The target was a SpoVG family protein from Hyphomicrobiales.

Target sequence: MQIIAIRPETGGRTLARFDLQLVGGVRLYNLKLMERPDGSRRVFAPSAFGSAAATFQTEVAQEIVRAAGVALGEKTSDRSAA

Starting antibody Fv, numbered sequentially along each chain: VH: QVQLQESGPGLVKPSETLSLTCTVSGFSVRKASWHWVRQAPGKGLEWLGVILRTGGTTYNTPFTSRLTISVDTSKNQFSLKLSSVTAADTAVYYCARFGGYAFAHWGQGTLVTVSS VL: EIVLTQSPDFQSVTPKEKVTITCRASQSVENYLHWYQQKPDQSPKLLIKHATTLESGIPSRFSGSGSGTDFTLTINSLEAEDAATYYCQQGFNLPGTFGQGTKLEIK

Predicted complex (target, then binder):
């Protein structure tokens, strides 16, 4: 998977919005990287008509979160989230 | 209300390190993304780099080996260090806050001249 | 890297006339295209964000249009105080890059 573009946000729990290329020719746009109060991070797809456009299995979501962190200039040898 | 103010030496010798500080008032430096932009005399705006509230840094390609941006939360400041300067680094340097996907807050700018 | 190319580089215009300045992106930036005004010896000032949204306090004679790769800044009845250099900037992919600027002179 590959980050196509990333847009950092300021304020609030949203760290960035980003676009993602998946295998099989799938592109997802305007995904949201969020930080919870405990410092952990989650990825969300945009909602359309009250429903999320996509959801991710835990392992896939963790890989996406890691890739987004790298795109934000974070080091790849990252240990547990603070 | 947010205010940004650049400070540092106005004159730097070639081959030395240019060091600037941006002091932030009315907002926590930990809660935003902070950018440096410069403008050579008579030229356009050149984006240099950013430090994000995540601690991540990204630098414009020509500067990746010479530029360091850092934050000092105790003084509510962020800083720029540009090593190995030449006359081509003479410019007005601006600090700026990124918010709403745009730069709505800028410092006044500080001229740094690289000269013997 | 996303390159922004402005046109024209320079324009001399008469007060009360309509002025258009264009910005072309080397790849789509959706609506993450912003316009700044810079007067001599001053910091840049945000005019329009997200291609079309006027920043608070900016006169309504300024407007923006476009999406994707082609964008236009319009000044609908030019005033003398509008003499400045104008820059587009993309916020689509971290971080933004600036266009080369358009210098606007009155008369």
């Amino acid at each position: 998977m590959q980050i196509i573009a990333i847009r950092p946000e300021t304020g609030g729990r949203t760290l960035a919005r980003f676009d993602l290329q998946l295998v099989g020719g799938v592109r997802l746009y305007n995904l949201k990287l969020m930080e919870r109060p405990d410092g952990s991070r989650r990825v969300f797809a945009p909602s359309a008509f009250g429903s999320a456009a996509a959801t991710f299995q835990t392992e896939v979501a963790q890989e996406i979160v890691r890739a987004a962190g790298v795109a934000l200039g974070e080091k790849t040898s990252d240990r547990s989230a603070a | 209300q947010v205010q940004l103010q650049e400070s540092g030496p106005g004159l730097v010798k070639p081959s030395e390190t240019l060091s600037l500080t941006c002091t932030v008032s009315g907002f926590s430096v930990r809660k935003a993304s902070w950018h440096w932009v410069r403008q050579a005399p008579g030229k356009g705006l050149e984006w240099l780099g950013v430090i994000l509230r995540t601690g991540g840094t990204t630098y414009n390609t020509p500067f990746t080996s010479r530029l360091t941006i850092s934050v000092d939360t105790s003084k509510n400041q962020f800083s720029l260090k540009l090593s190995s300067v030449t006359a081509a680094d003479t410019a007005v340097y601006y600090c700026a806050r990124f918010g709403g996907y745009a730069f709505a807050h800028w410092g006044q700018g500080t001229l740094v001249t690289v000269s013997s | 890297e996303i390159v922004l190319t402005q046109s024209p580089d320079f324009q001399s215009v008469t007060p009360k006339e309509k002025v258009t300045i264009t910005c072309r992106a080397s790849q789509s930036v959706e609506n993450y295209l912003h316009w700044y005004q810079q007067k001599p010896d001053q910091s840049p000032k945000l005019l329009i964000k997200h291609a079309t949204t006027l920043e608070s306090g900016i006169p309504s004679r300024f407007s923006g249009s476009g999406s994707g790769t082609d964008f236009t800044l319009t000044i609908n009845s030019l005033e003398a105080e509008d003499a400045a250099t104008y820059y587009c900037q993309q916020g689509f992919n971290l971080p933004g890059t600036f266009g080369q600027g358009t210098k606007l002179e009155i008369k």

All structures were predicted, and every effect on binding was computed from them rather than measured.

The first variant, heavy L52G in CDR-H2 with heavy G99S in CDR-H3, ranked far lower than the starting design. Heavy Leu52 had packed against target Pro8 and Leu72, whereas heavy Gly99 had only grazed target Thr10. The variant had no reliable pose. Loss of the leucine's hydrophobic contact was a plausible cause, although the two changes were not separated.

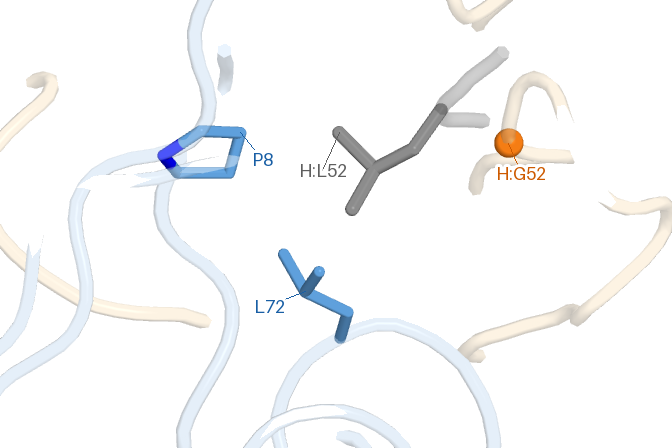
Heavy L52G beside target Pro8 and Leu72, with the old side chain in gray, the new residue in orange and the target residues in blue. Here and below, any dashes link polar atoms that lie close in one sampled model; the text counts only contacts that most of the models share.

Light F92Q, in CDR-L3, gave a much poorer predicted binder. The phenylalanine had rested against target Ala5 and Arg7, with its backbone hydrogen-bonded to that arginine, but the glutamine variant could not be placed with confidence. Since glutamine can offer the same backbone bond, the missing aromatic surface probably mattered more.

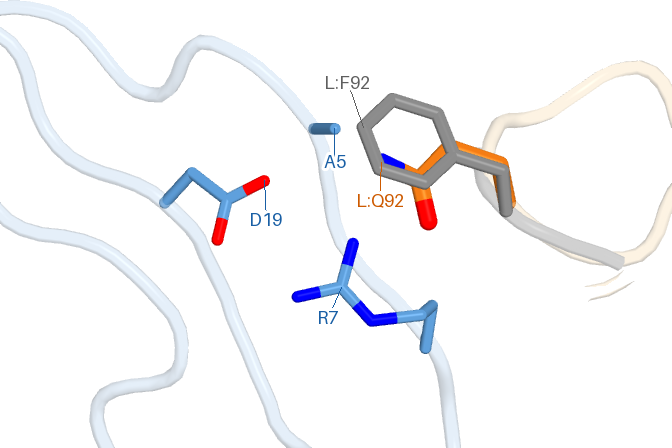
Light F92Q laid onto the earlier pose, with target Ala5, Arg7 and Asp19.

With heavy G100I in CDR-H3, the modelled interface deteriorated sharply. The glycine had made no consistent target contact, so lost contacts did not explain why the pose became uncertain. A branched side chain may have crowded the loop or disfavored a backbone shape open to glycine.

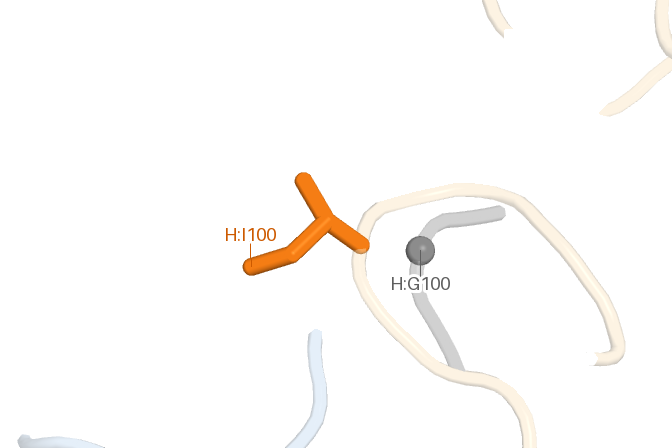
Heavy G100I, with no target residue close enough to be drawn.

Combining light F92Y and L94Y in CDR-L3 left the ranking about the same, and the starting design was retained. Light Leu94 had contacted target Ile6 and Pro8 and shared a backbone hydrogen bond with the former. The variant adopted a different pose, in which both tyrosines lay against target Arg36, and light Tyr94 also contacted target Pro37 and hydrogen-bonded to the backbone of target Glu35. The similar rank therefore said little about either change at the original site.

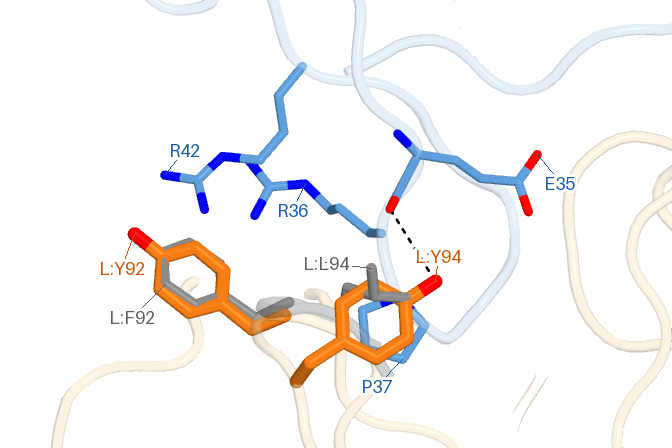
Light F92Y and L94Y with target Glu35, Arg36, Pro37 and Arg42, the old binder laid onto the new pose.

Heavy Y101R, in CDR-H3, underperformed in silico. The tyrosine had lain against target Arg7 and Glu9 and hydrogen-bonded to the glutamate, and no dependable pose emerged without it. Although arginine could in principle pair with that glutamate, it removed the ring and may have been repelled by target Arg7.

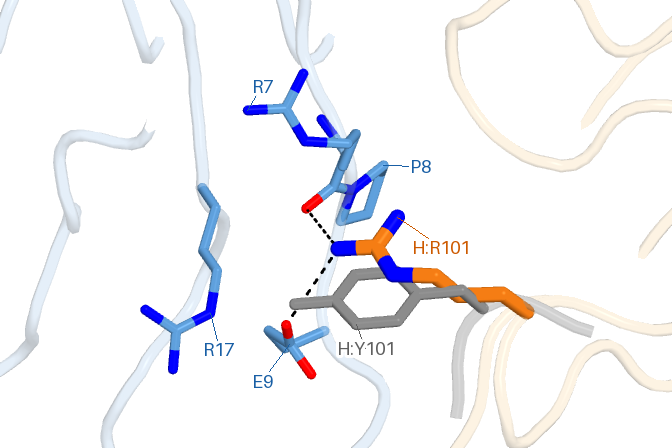
Heavy Y101R with target Arg7, Pro8, Glu9 and Arg17.

The modelled interaction became much weaker with heavy G56F in CDR-H2. The glycine had sat at the edge of contact with target Leu72, Gly73 and Glu74, and the variant's placement was uncertain. There may have been too little room for a phenyl ring so near the target backbone.

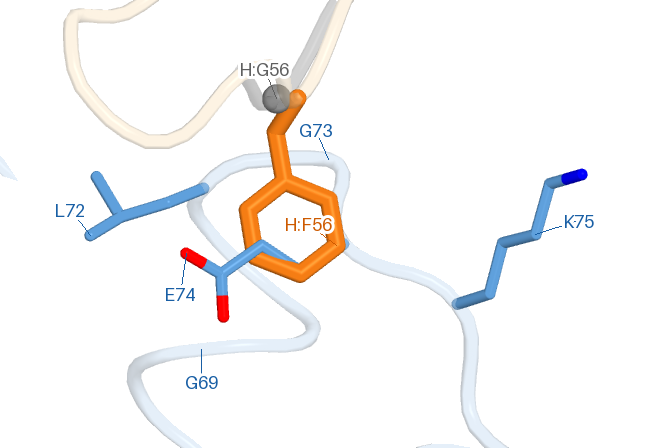
Heavy G56F laid onto the earlier pose, near target Leu72, Gly73 and Glu74.

A variant carrying heavy T54S in CDR-H2 and heavy G99E ranked far lower. Heavy Thr54 had packed against target Leu15 and hydrogen-bonded to target Glu74. Serine kept the hydroxyl but lacked the methyl group, while glutamate added bulk and charge near target Thr10. No convincing complex was predicted, and either change could have been responsible.

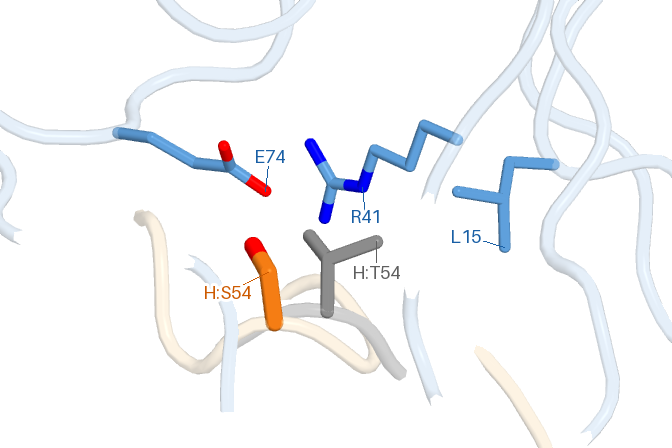
Heavy T54S laid onto the earlier pose, with target Leu15, Arg41 and Glu74.

Heavy F98D, in CDR-H3, was a far poorer predicted binder than the starting design. The phenylalanine had hydrogen-bonded to target Thr10 through its backbone, which aspartate could also do, so this contact did not explain the lack of a reliable pose. Placing a negative charge in a partly enclosed site may have been costly.

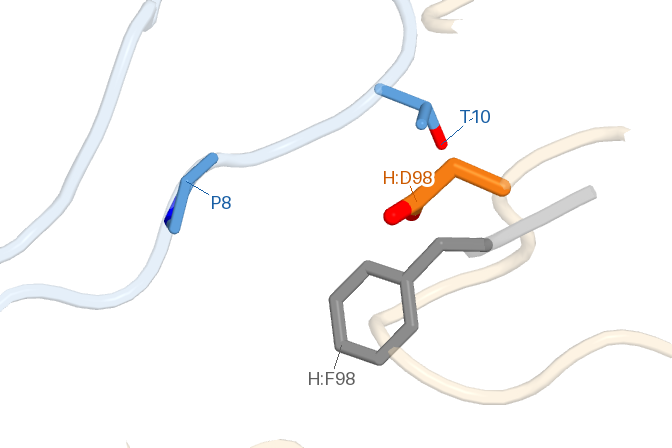
Heavy F98D with target Pro8 and Thr10.

Light F92Y alone outperformed the starting design in silico and became the best design so far. Tyrosine preserved the packing against target Ala5 and Arg7 and the backbone bond to the arginine, and it added a hydrogen bond to target Asp19. Together with the glutamine result, this suggested that the site favored an aromatic ring, with a hydroxyl at its tip to reach the carboxylate.

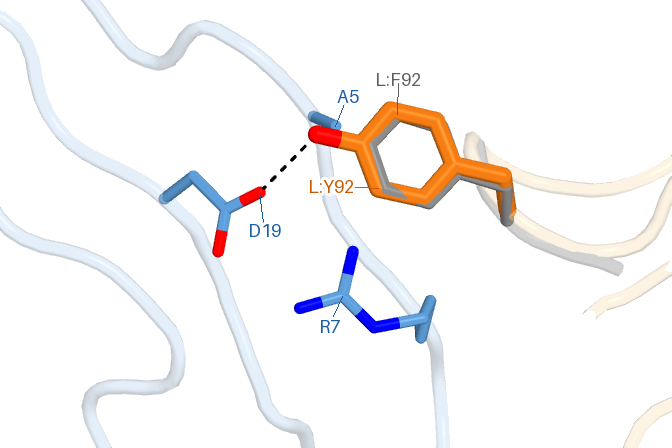
Light F92Y with target Ala5, Arg7 and Asp19.

On that background, heavy R53K in CDR-H2 with light Y32W in CDR-L1 made the modelled interaction much weaker. Heavy Arg53 had hydrogen-bonded to the backbone of target Glu9, Gly11 and Thr14, whereas lysine only brushed this loop. Light Trp32 still lay against target Arg7, as the tyrosine had. The contacts thus pointed to the lysine, which kept the charge but lacked arginine's broad, planar array of donors, although that change was not tested alone.

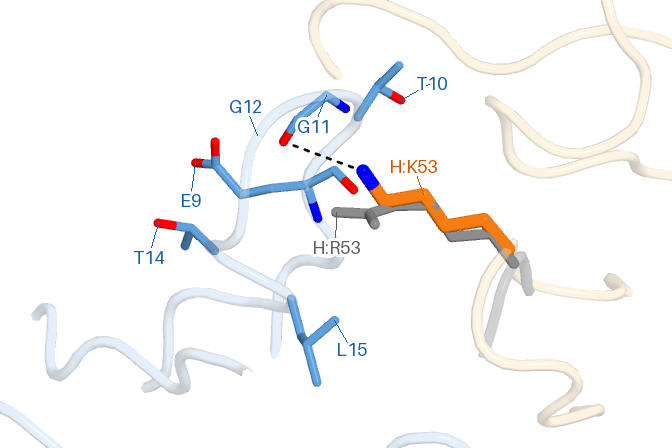
Heavy R53K with target Glu9, Thr10, Gly11, Gly12, Thr14 and Leu15.

Heavy K31R, in CDR-H1, ranked lower than the best design so far. The lysine had only skimmed target Thr10 and Gly11, while the arginine formed a backbone-to-backbone hydrogen bond with the latter. Target Thr10 gained contacts with heavy Phe27 and Phe98 and lost its packing with heavy Arg53. These shifts did not account for the decline.

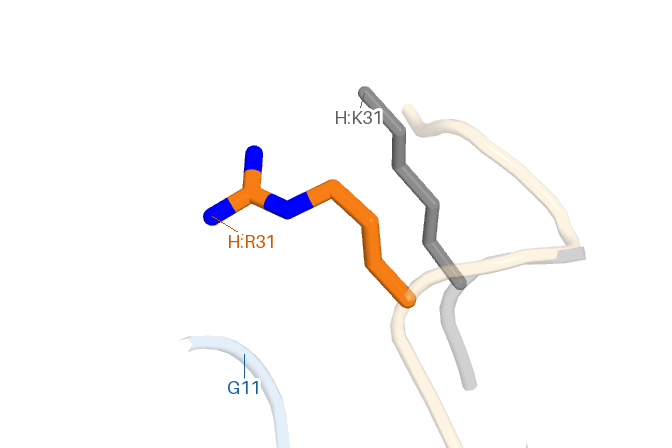
Heavy K31R with target Gly11.

When light E30I and Y32D were made together in CDR-L1, the modelled interface deteriorated severely. The first change removed a negative charge near target Asp19, which seemed unlikely to harm in itself. The second removed a ring that had rested on target Arg7 and put an acid back into the loop. It was the likelier cause, but the variant had no trustworthy pose and neither change was isolated.

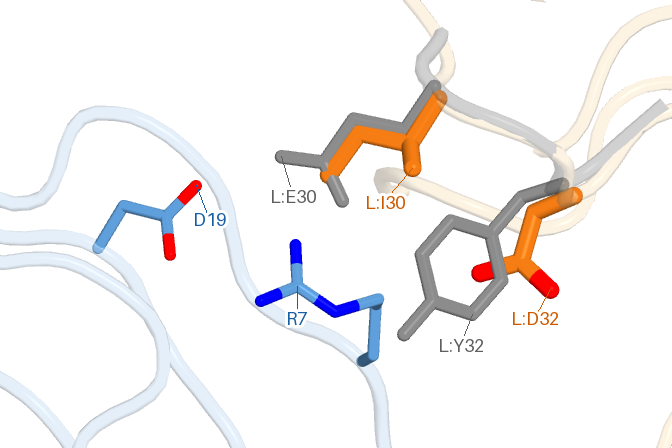
Light E30I and Y32D laid onto the earlier pose, with target Arg7 and Asp19.

Heavy F98G ranked about level with the best design so far and was not kept. In that design the phenylalanine made only marginal contact with target Pro8 and Thr10. Glycine formed a backbone hydrogen bond to the threonine, while heavy Tyr101 lost its packing against target Glu9 and light Leu94 its backbone bond with target Ile6. The ring appeared dispensable, which supported charge as the difficulty with aspartate.

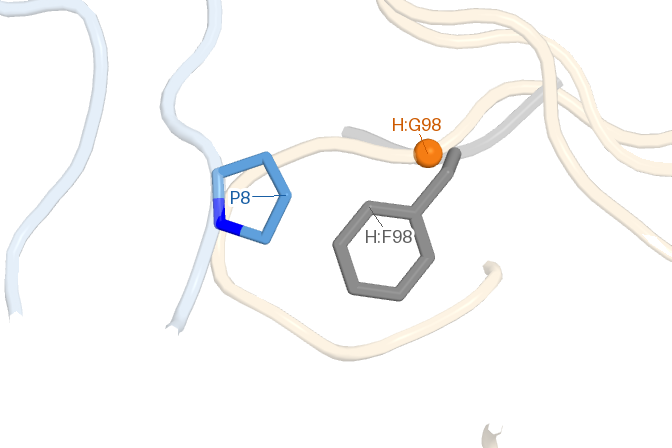
Heavy F98G with target Pro8.

Predicted binding was essentially unchanged by heavy T58N in CDR-H2, and the change was set aside. Threonine had lightly touched target Ala71, Leu72 and Gly73, and asparagine grazed only the alanine. Elsewhere, target Thr10 traded packing with heavy Arg53 for a backbone bond from heavy Phe98. Heavy position 58 appeared peripheral.

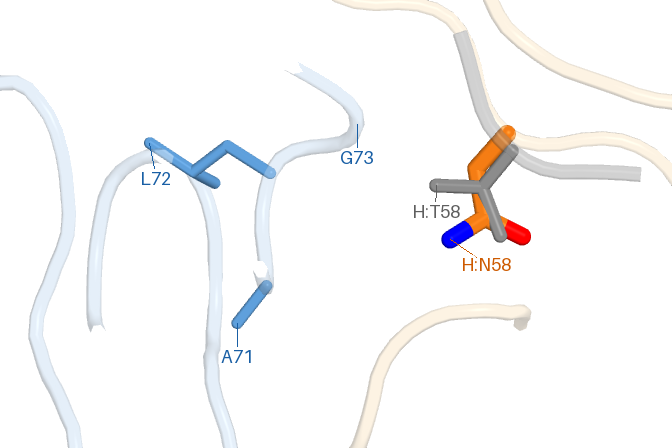
Heavy T58N with target Ala71, Leu72 and Gly73.

Light E30F gave a better predicted binder and was carried forward alongside light F92Y. The glutamate had sat close to the like-charged target Asp19, whereas phenylalanine packed against target Tyr29. Contacts around target Thr10 also shifted, but they had done so in the same way in the lower-ranked heavy K31R variant. Relief of repulsion and the new aromatic contact were therefore the more plausible sources of the gain.

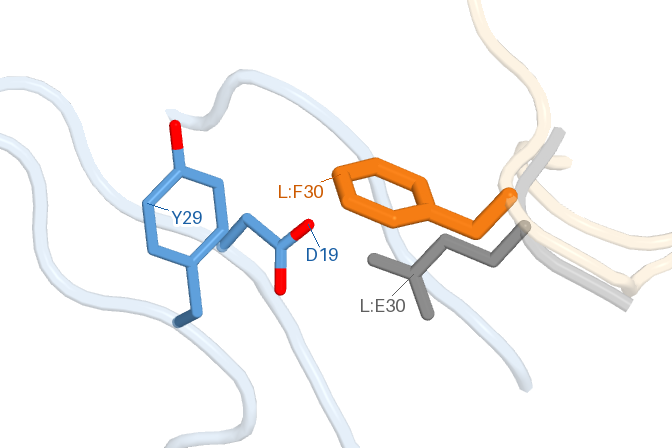
Light E30F with target Asp19 and Tyr29.

Heavy F98S performed about as well in silico as the best design so far, which was retained. Serine gave up the ring's contact with target Pro8 but kept the backbone hydrogen bond to target Thr10. Like glycine, it indicated that a small, uncharged residue was tolerated here.

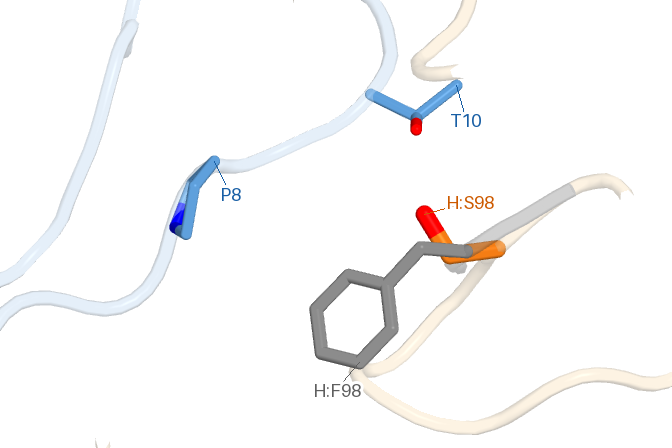
Heavy F98S with target Pro8 and Thr10.

With heavy A32D in CDR-H1 and light G96Y in CDR-L3, the modelled interface improved, and both changes were kept. The alanine had scarcely reached target Thr10, but aspartate, a longer side chain and a good acceptor, packed against it and hydrogen-bonded to it. Light Tyr96 made glancing contact with target Arg7 and Pro8, where glycine had made no steady contact. Light Asn93 gained a bond to the backbone of target Ile4, while heavy Phe27 and Phe98 lost contacts with target Thr10 and heavy Arg53 with target Leu15. The aspartate offered the more direct explanation, but the gain could not be assigned to either change alone.

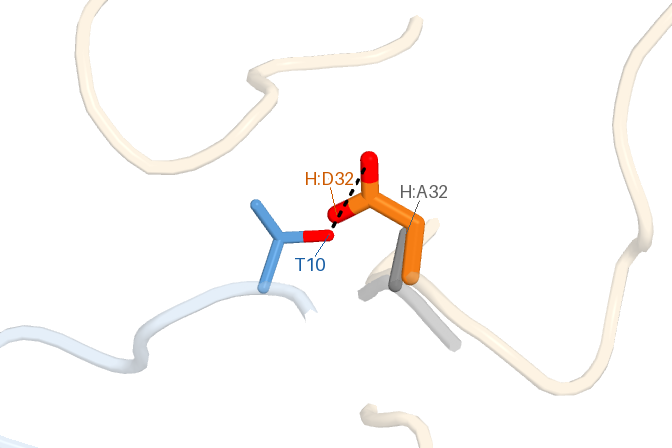
Heavy A32D with target Thr10.

Heavy G56N with light F30R underperformed the best design so far in silico. Unlike glycine, heavy Asn56 hydrogen-bonded to target Glu74, but heavy Thr54 lost its own bond to that residue. Light Arg30 kept the packing against target Tyr29, formed a salt bridge with target Asp19 and hydrogen-bonded to target Asn30, yet it also approached the positive target Arg7. Further hydrogen bonds appeared elsewhere, while heavy Arg53 lost its hold on target Gly11. Repulsion and the disturbed CDR-H2 contacts may have outweighed the additions, and neither change was kept.

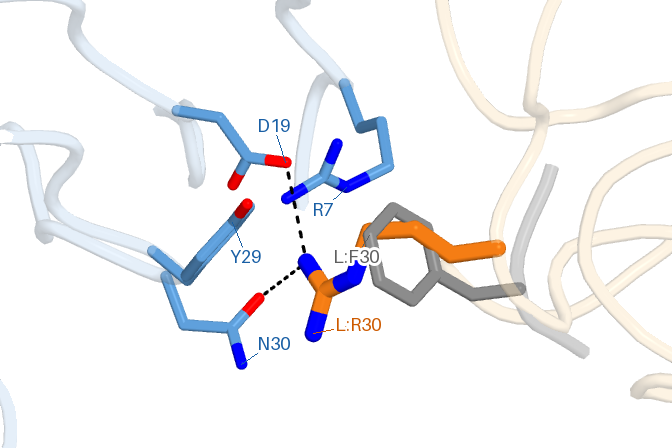
Light F30R with target Arg7, Asp19, Tyr29 and Asn30.

The best design overall carried heavy A32D and light E30F, F92Y and G96Y. It ranked far higher than the starting design, and its interface was predicted with confidence.

Final sequence: VH: QVQLQESGPGLVKPSETLSLTCTVSGFSVRKDSWHWVRQAPGKGLEWLGVILRTGGTTYNTPFTSRLTISVDTSKNQFSLKLSSVTAADTAVYYCARFGGYAFAHWGQGTLVTVSS VL: EIVLTQSPDFQSVTPKEKVTITCRASQSVFNYLHWYQQKPDQSPKLLIKHATTLESGIPSRFSGSGSGTDFTLTINSLEAEDAATYYCQQGYNLPYTFGQGTKLEIK

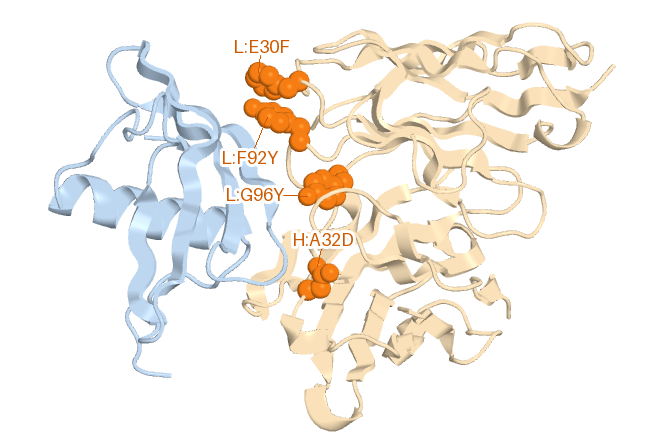
The whole final complex, with the target in pale blue, the binder in pale orange and the side chains that differ from the start as orange spheres.

Taken together, the predictions favored a binder that held the target strand and loop from Ile4 to Leu15, using polar groups on the loop and aromatic rings along the strand. On the heavy chain, the preferred arrangement had Arg53 donating hydrogen bonds to the target loop backbone and Asp32 bonding to target Thr10, although the aspartate was only tested together with light Tyr96. Hydrophobic heavy Leu52 covered target Pro8 and Leu72, and heavy Thr54 bridged target Leu15 and Glu74. On the light chain, the predictions favored Tyr92, with a ring for target Ala5 and Arg7 and a hydroxyl for target Asp19, and an uncharged aromatic residue at position 30 against target Tyr29. Light Tyr32, Asn93 and Leu94 completed the contacts along the strand, and tyrosine was preferred to arginine at heavy position 101.

The predictions disfavored like charges near target Asp19 or Arg7, loss of the ring at light position 92, an acid at heavy position 98 and bulky replacements for heavy Gly56 or Gly100. Paired changes also suggested, less firmly, leaving heavy Leu52, Arg53, Thr54 and Gly99 and light Tyr32 in place. The uncharged replacements tried at heavy positions 58 and 98 were tolerated but brought no predicted gain.